Q: What surface of the target does this binder cover?

A: A mostly helical patch on a LysR family transcriptional regulator from Gammaproteobacteria, where phenylalanine, leucine and tyrosine side chains lie among polar ones. The structures and outcomes here are all computed, with no binding measurement behind them.

Q: The target sequence is: MRVFEAAARNESFAAAAEELFITASAVSHQIKTLEQFLGLVLFRRNKRKVELTPIGHQYLVSVKHALDEI

The starting design, a 91-residue minibinder, is: SEPARRAGIAKVTTLLNLQEKAIRLLREIRERGLGSPEARAEFAFYAELFRDSRKMAIYSIRRLSPEDAAAPKRRLASLTAQFEEEVRLAQ

The two are predicted to dock like this:
């Protein structure tokens, strides 16, 4: 998922939003919807950063493997 | 090993269940109407989730033995056909 990968790489929803030409609110909403859809918590706030949880790191590996195979 | 084999099968099953869930949501959104930009954006969002889960499922199925992969491959083909029909009906 494009939004998830960008948010993980940038460690910021705002930076991901800027990269993808959408609002920070749209990024946050899409991530929340993804987490609800998966039933997983992928991100956590660490001070002023957003960072992956342990399960979030596992999901990122799966996303990157799938992208590389295609 | 047997634990690794079971984990691989479970991961594929989870990914296929997510694909099925995405299809149900796509159908529901389309049936409510795609007249508004908001409805179309919601449809596009779950279509992307389907495609992502499908890519991950393809990768994970390749890691299974041919015996273990047979049923998941058939299910993946069926879900792909259902998805393509939902996209066609939304056009």
């Amino acid at each position: 998922m494009r939004v998830f990968e960008a948010a993980a790489r940038n460690e910021s929803f705002a930076a991901a939003a800027e990269e993808l030409f959408i609002t920070a609110s749209a990024v946050s909403h899409q991530i929340k919807t993804l987490e609800q859809f998966l039933g997983l918590v992928l991100f956590r706030r660490n001070k002023r950063k957003v960072e992956l949880t342990p399960i979030g790191h596992q999901y990122l590996v799966s996303v990157k493997h799938a992208l590389d195979e295609i | 090993s047997e634990p690794a084999r079971r984990a691989g099968i479970a991961k594929v099953t989870t990914l296929l269940n997510l694909q099925e869930k995405a299809i149900r949501l796509l159908r529901e959104i389309r049936e409510r109407g795609l007249g508004s930009p908001e409805a179309r954006a919601e449809f596009a969002f779950y279509a992307e989730l389907f495609r992502d889960s499908r890519k991950m499922a393809i990768y994970s199925i390749r890691r299974l033995s041919p015996e273990d992969a047979a049923a998941p491959k058939r299910r993946l083909a069926s879900l792909t056909a259902q998805f393509e029909e939902e996209v066609r009906l939304a056009q």

How do they meet?

A: The binder's first helix sets Leu18, Lys21, Ala22 and Leu25 against target Phe37, and its second adds Tyr46 and Leu49. Farther along the second helix, Asp52 meets target Met1, while Met56 and Tyr59 lie along the target helix carrying Ser62 and His65. Each mutant is compared with the template, meaning the best design so far.

Q: What does S60D do in the binder's second helix?

A: It is predicted to strengthen binding, and it enters the template. Neither serine nor aspartate keeps a contact with the target. Elsewhere, binder Leu49 gains target Leu34 and binder Lys55 loses target Ile70, so any benefit seems indirect.

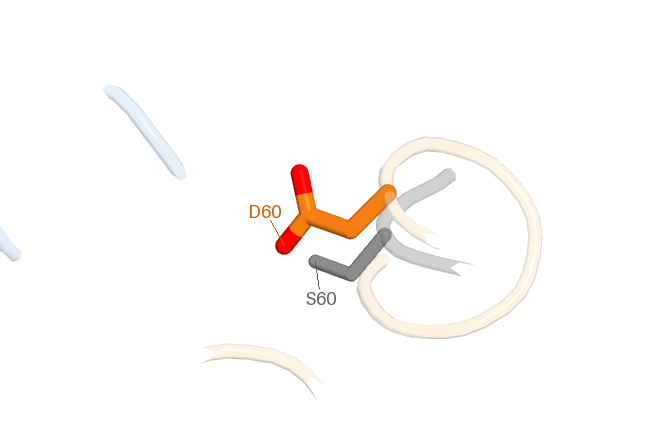
S60D, with the old side chain gray and the new one orange; target residues, blue in the close-ups, are too distant to appear here. In every panel, a dashed line is a polar contact in that particular model; the text follows the consensus of the predictions, so the two can differ.

Q: And F45P/M56L, in the same helix?

A: The pair is expected to hurt badly. In the template, Phe45 rests on target Gln30 and Thr33, and Met56 on target Tyr59, Ser62 and Val63. The mutant cannot be placed reliably. Proline may disrupt the helix, and branched leucine may fit less well than methionine, but their effects cannot be separated.

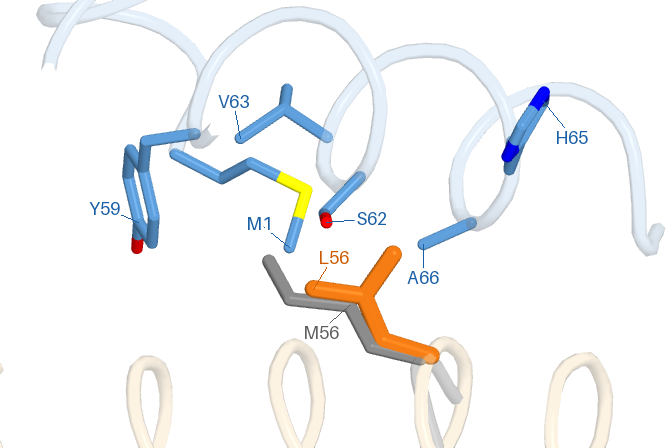
M56L, overlaid on the template's pose, with target Met1, Tyr59, Ser62, Val63, His65 and Ala66.

Q: What about L18P, in the first helix?

A: Binding is predicted to weaken sharply. Binder Leu18 lies against target Phe37 and Leu38, and with proline no convincing complex emerges. Proline has less reach and lacks the backbone NH that a helix uses for hydrogen bonding, so it probably costs both packing and structure.

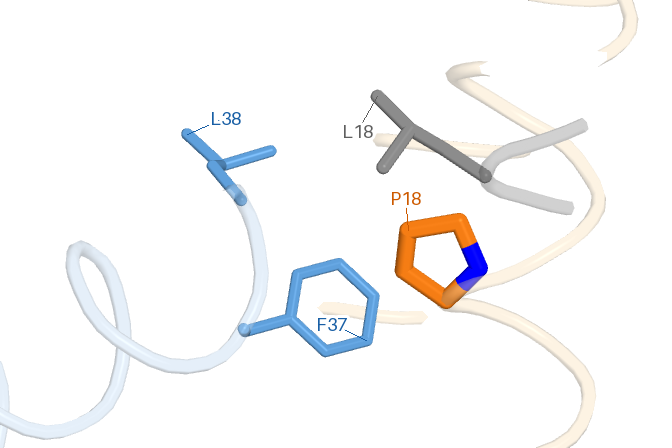
L18P beside target Phe37 and Leu38.

Q: How does L18V/D52S fare?

A: It is expected to hurt greatly, leaving the binder's position uncertain. Valine may fall short of target Phe37 and Leu38, which Leu18 reaches. Serine may miss the hydrogen bond that binder Asp52 makes to the backbone of target Met1. Either mutation, or both, could be responsible.

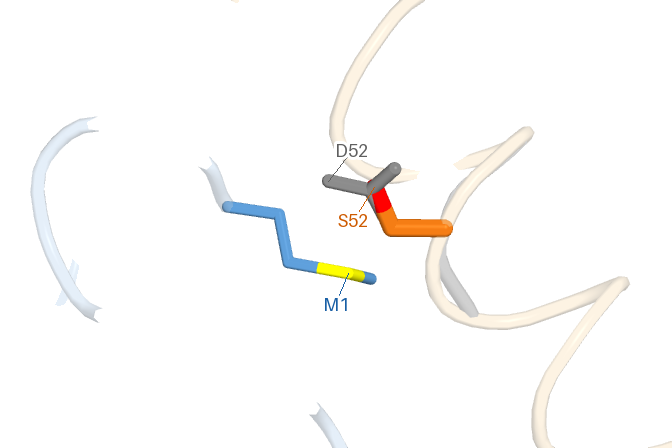
D52S near target Met1, superimposed on the template's pose.

Q: What happens with Y59N, late in the second helix?

A: Much weaker binding is predicted. The binder's Tyr59 leans on target His65, whereas the mutant has no dependable docking. Small, polar asparagine probably cannot replace the broad face that an aromatic ring offers to histidine.

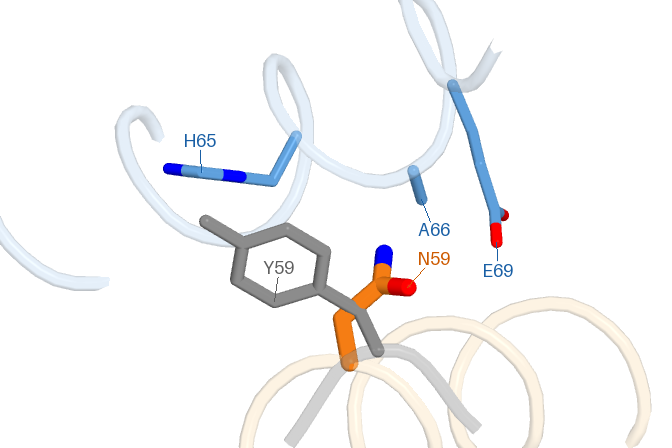
Binder mutation Y59N with target His65, Ala66 and Glu69.

Q: And A22Q, in the first helix?

A: That is predicted to weaken binding severely. The methyl group of binder Ala22 sits against target Phe37, and with glutamine the arrangement of the chains becomes unclear. There may be no room for a longer, polar side chain beside the ring.

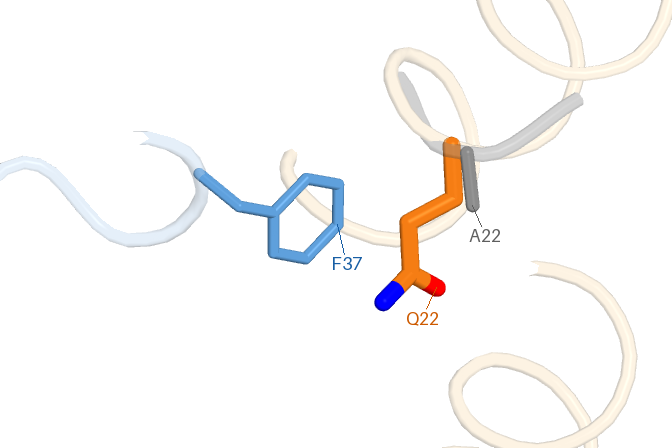
A22Q and target Phe37, shown in the template's pose.

Q: What does D52A do?

A: It is expected to hurt a great deal, and no trustworthy bound structure results. Alanine has no side-chain oxygen to accept a hydrogen bond from the backbone of target Met1, and less surface to lay against it. This single mutation suggests that binder Asp52 matters in its own right.

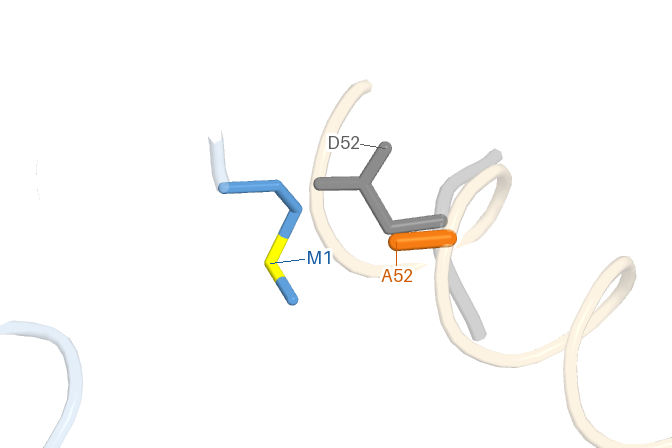
D52A next to target Met1.

Q: How about L49G/M56Y, both in the second helix?

A: Together they are predicted to weaken binding greatly. Binder Leu49 covers target Leu34 and Phe37, and binder Met56 fits against target Tyr59, Ser62 and Val63, but the mutant's contacts cannot be assigned. Glycine removes a hydrophobic side chain and tends to loosen helices, while tyrosine adds rigid bulk. Both could contribute.

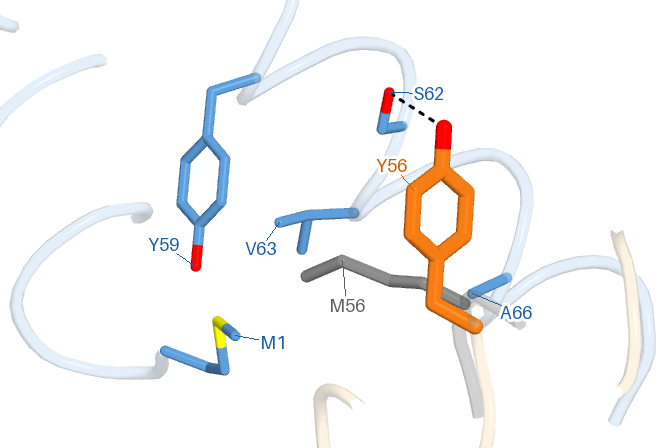
M56Y among target Met1, Tyr59, Ser62, Val63 and Ala66.

Q: And M56F alone?

A: It too is expected to hurt badly, with no clear binding position. Phenylalanine is hydrophobic like methionine, so that property seems insufficient. A slim, flexible chain probably follows the surface of target Tyr59, Ser62 and Val63 in a way that a ring cannot.

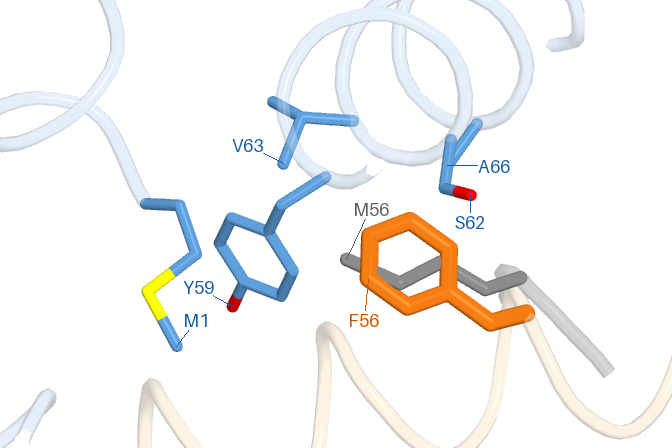
M56F with target Met1, Tyr59, Ser62, Val63 and Ala66.

Q: What comes of L25A, in the first helix?

A: The prediction is far weaker binding. Binder Leu25 is part of the cluster around target Phe37, and the mutant finds no reliable seat. Trimming it to alanine probably leaves part of the ring uncovered.

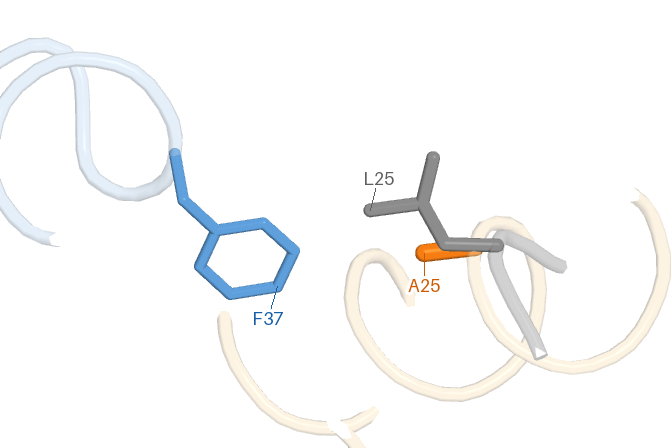
L25A beside target Phe37.

Q: What about A22R?

A: Arginine is expected to hurt severely. The contact between binder Ala22 and target Phe37 gives way to a poorly defined complex. As with glutamine, crowding is a plausible cause, here with a charge brought near hydrophobic surface. The template still carries only S60D.

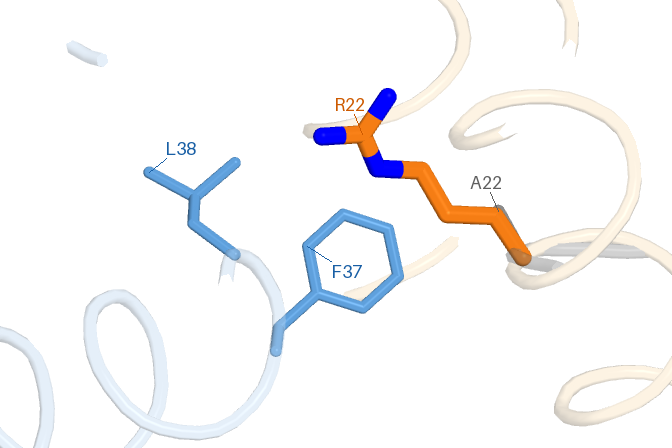
A22R, placed on the template's pose, with target Phe37 and Leu38.

Q: And L18W?

A: It is predicted to strengthen binding greatly, and this mutant becomes the template. Binder Trp18 keeps leucine's contacts with target Phe37 and Leu38 and extends to target Leu40 and Tyr59. The broad indole appears to cover hydrophobic surface beyond leucine's reach.

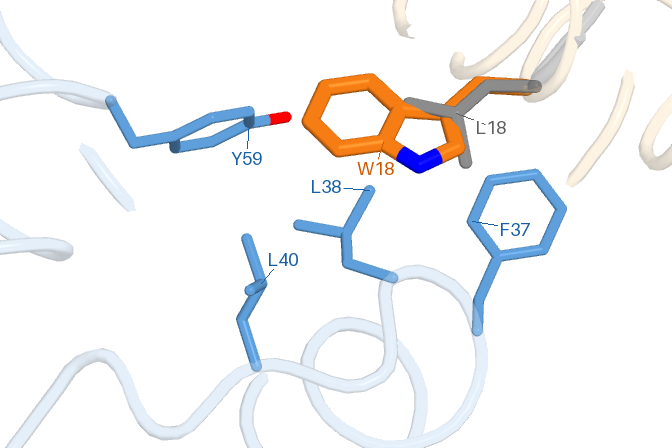
L18W with target Phe37, Leu38, Leu40 and Tyr59.

Q: What does E48M do, in the second helix?

A: It is expected to hurt a great deal. Binder Glu48 only grazes target Met1 and Arg2, and methionine just brushes Met1. Losing a negative charge near the arginine might matter, but such faint contacts do not explain so large an effect.

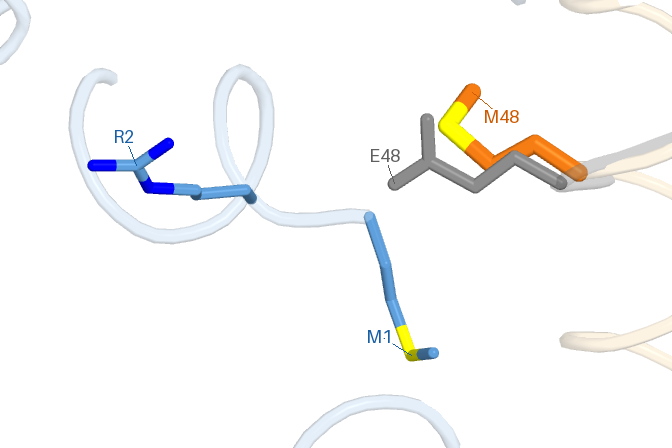
E48M near target Met1 and Arg2.

Q: How does A22V fare?

A: Binding is predicted to weaken sharply. Where binder Ala22 touches target Phe37, valine yields no credible fit. Valine is hydrophobic, so polarity cannot explain all the results here. It shares greater size with glutamine and arginine, which points to a tight space.

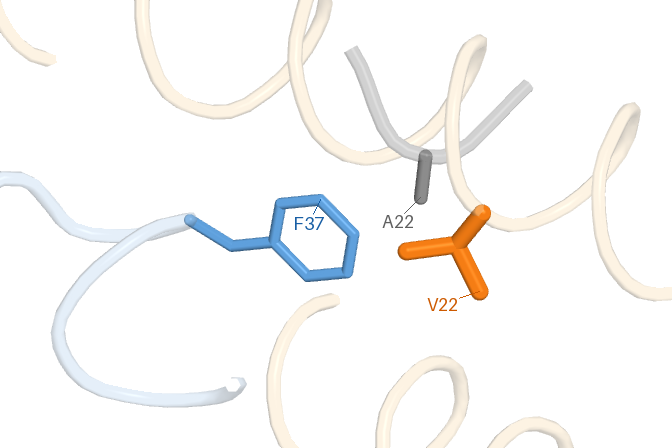
A22V beside target Phe37.

Q: And E85A, in the third helix?

A: Predicted binding is essentially unchanged, and the template keeps Glu85. Neither side chain makes a lasting contact with the target, which fits the neutral result.

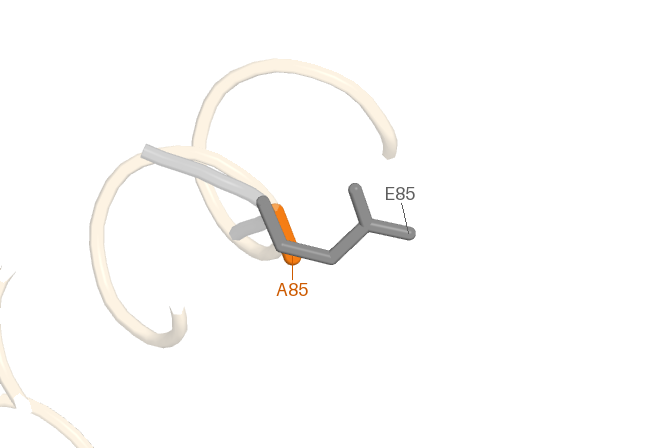
E85A, with no target residue near enough to draw.

Q: What about S53L/L64M, in the second helix and a loop?

A: The pair is expected to help, and both join the template. Binder Ser53 has no stable contact, whereas Leu53 reaches target Phe37. Binder position 64 stays unengaged as leucine or methionine, and Trp18 loses touch with target Tyr59. Extra hydrophobic cover for Phe37 is a plausible explanation, though neither mutation is examined alone.

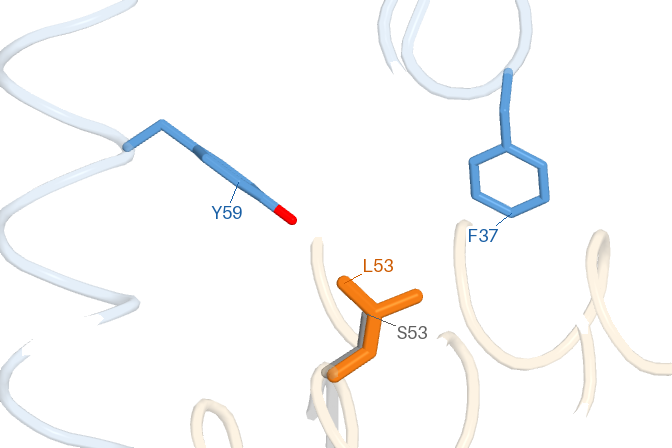
S53L with target Phe37 and Tyr59.

Q: Which design is best overall?

A: The one carrying L18W/S53L/S60D/L64M, which has a confidently modelled interface and is predicted to bind far more strongly than the start. Its sequence is: SEPARRAGIAKVTTLLNWQEKAIRLLREIRERGLGSPEARAEFAFYAELFRDLRKMAIYDIRRMSPEDAAAPKRRLASLTAQFEEEVRLAQ

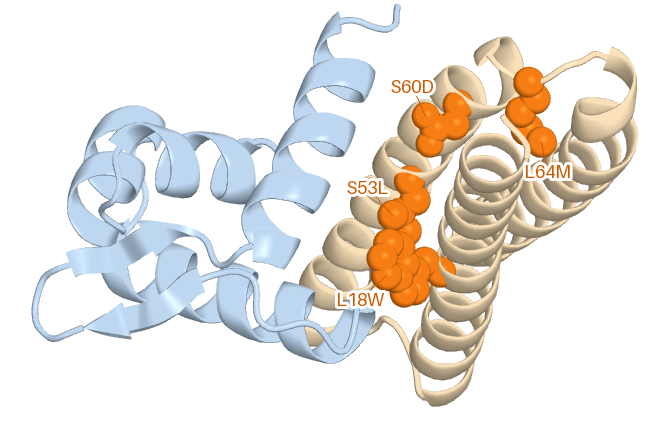
The whole final complex, with the target pale blue, the binder pale orange and the side chains that differ from the start as orange spheres.

Q: So what does this target want from a binder?

A: The predictions favor a close hydrophobic enclosure of target Phe37, with each side chain sized to its place. On the binder, that means tryptophan at 18, which also reaches target Leu38 and Leu40, small alanine at 22 and leucine at 25. Binder Leu49 and Leu53 add to the enclosure, and Phe45 covers target Gln30 and Thr33, though evidence for these comes only from paired mutations.

Beyond that cluster, they favor binder Asp52 for the backbone of target Met1, flexible Met56 against the target helix, and aromatic Tyr59 against target His65. Binder Glu48 and Asp60 are also preferred, for unclear reasons. They disfavor proline in the contacting helices, larger residues at 22, a ring at 56, and shorter side chains at 25, 52 or 59.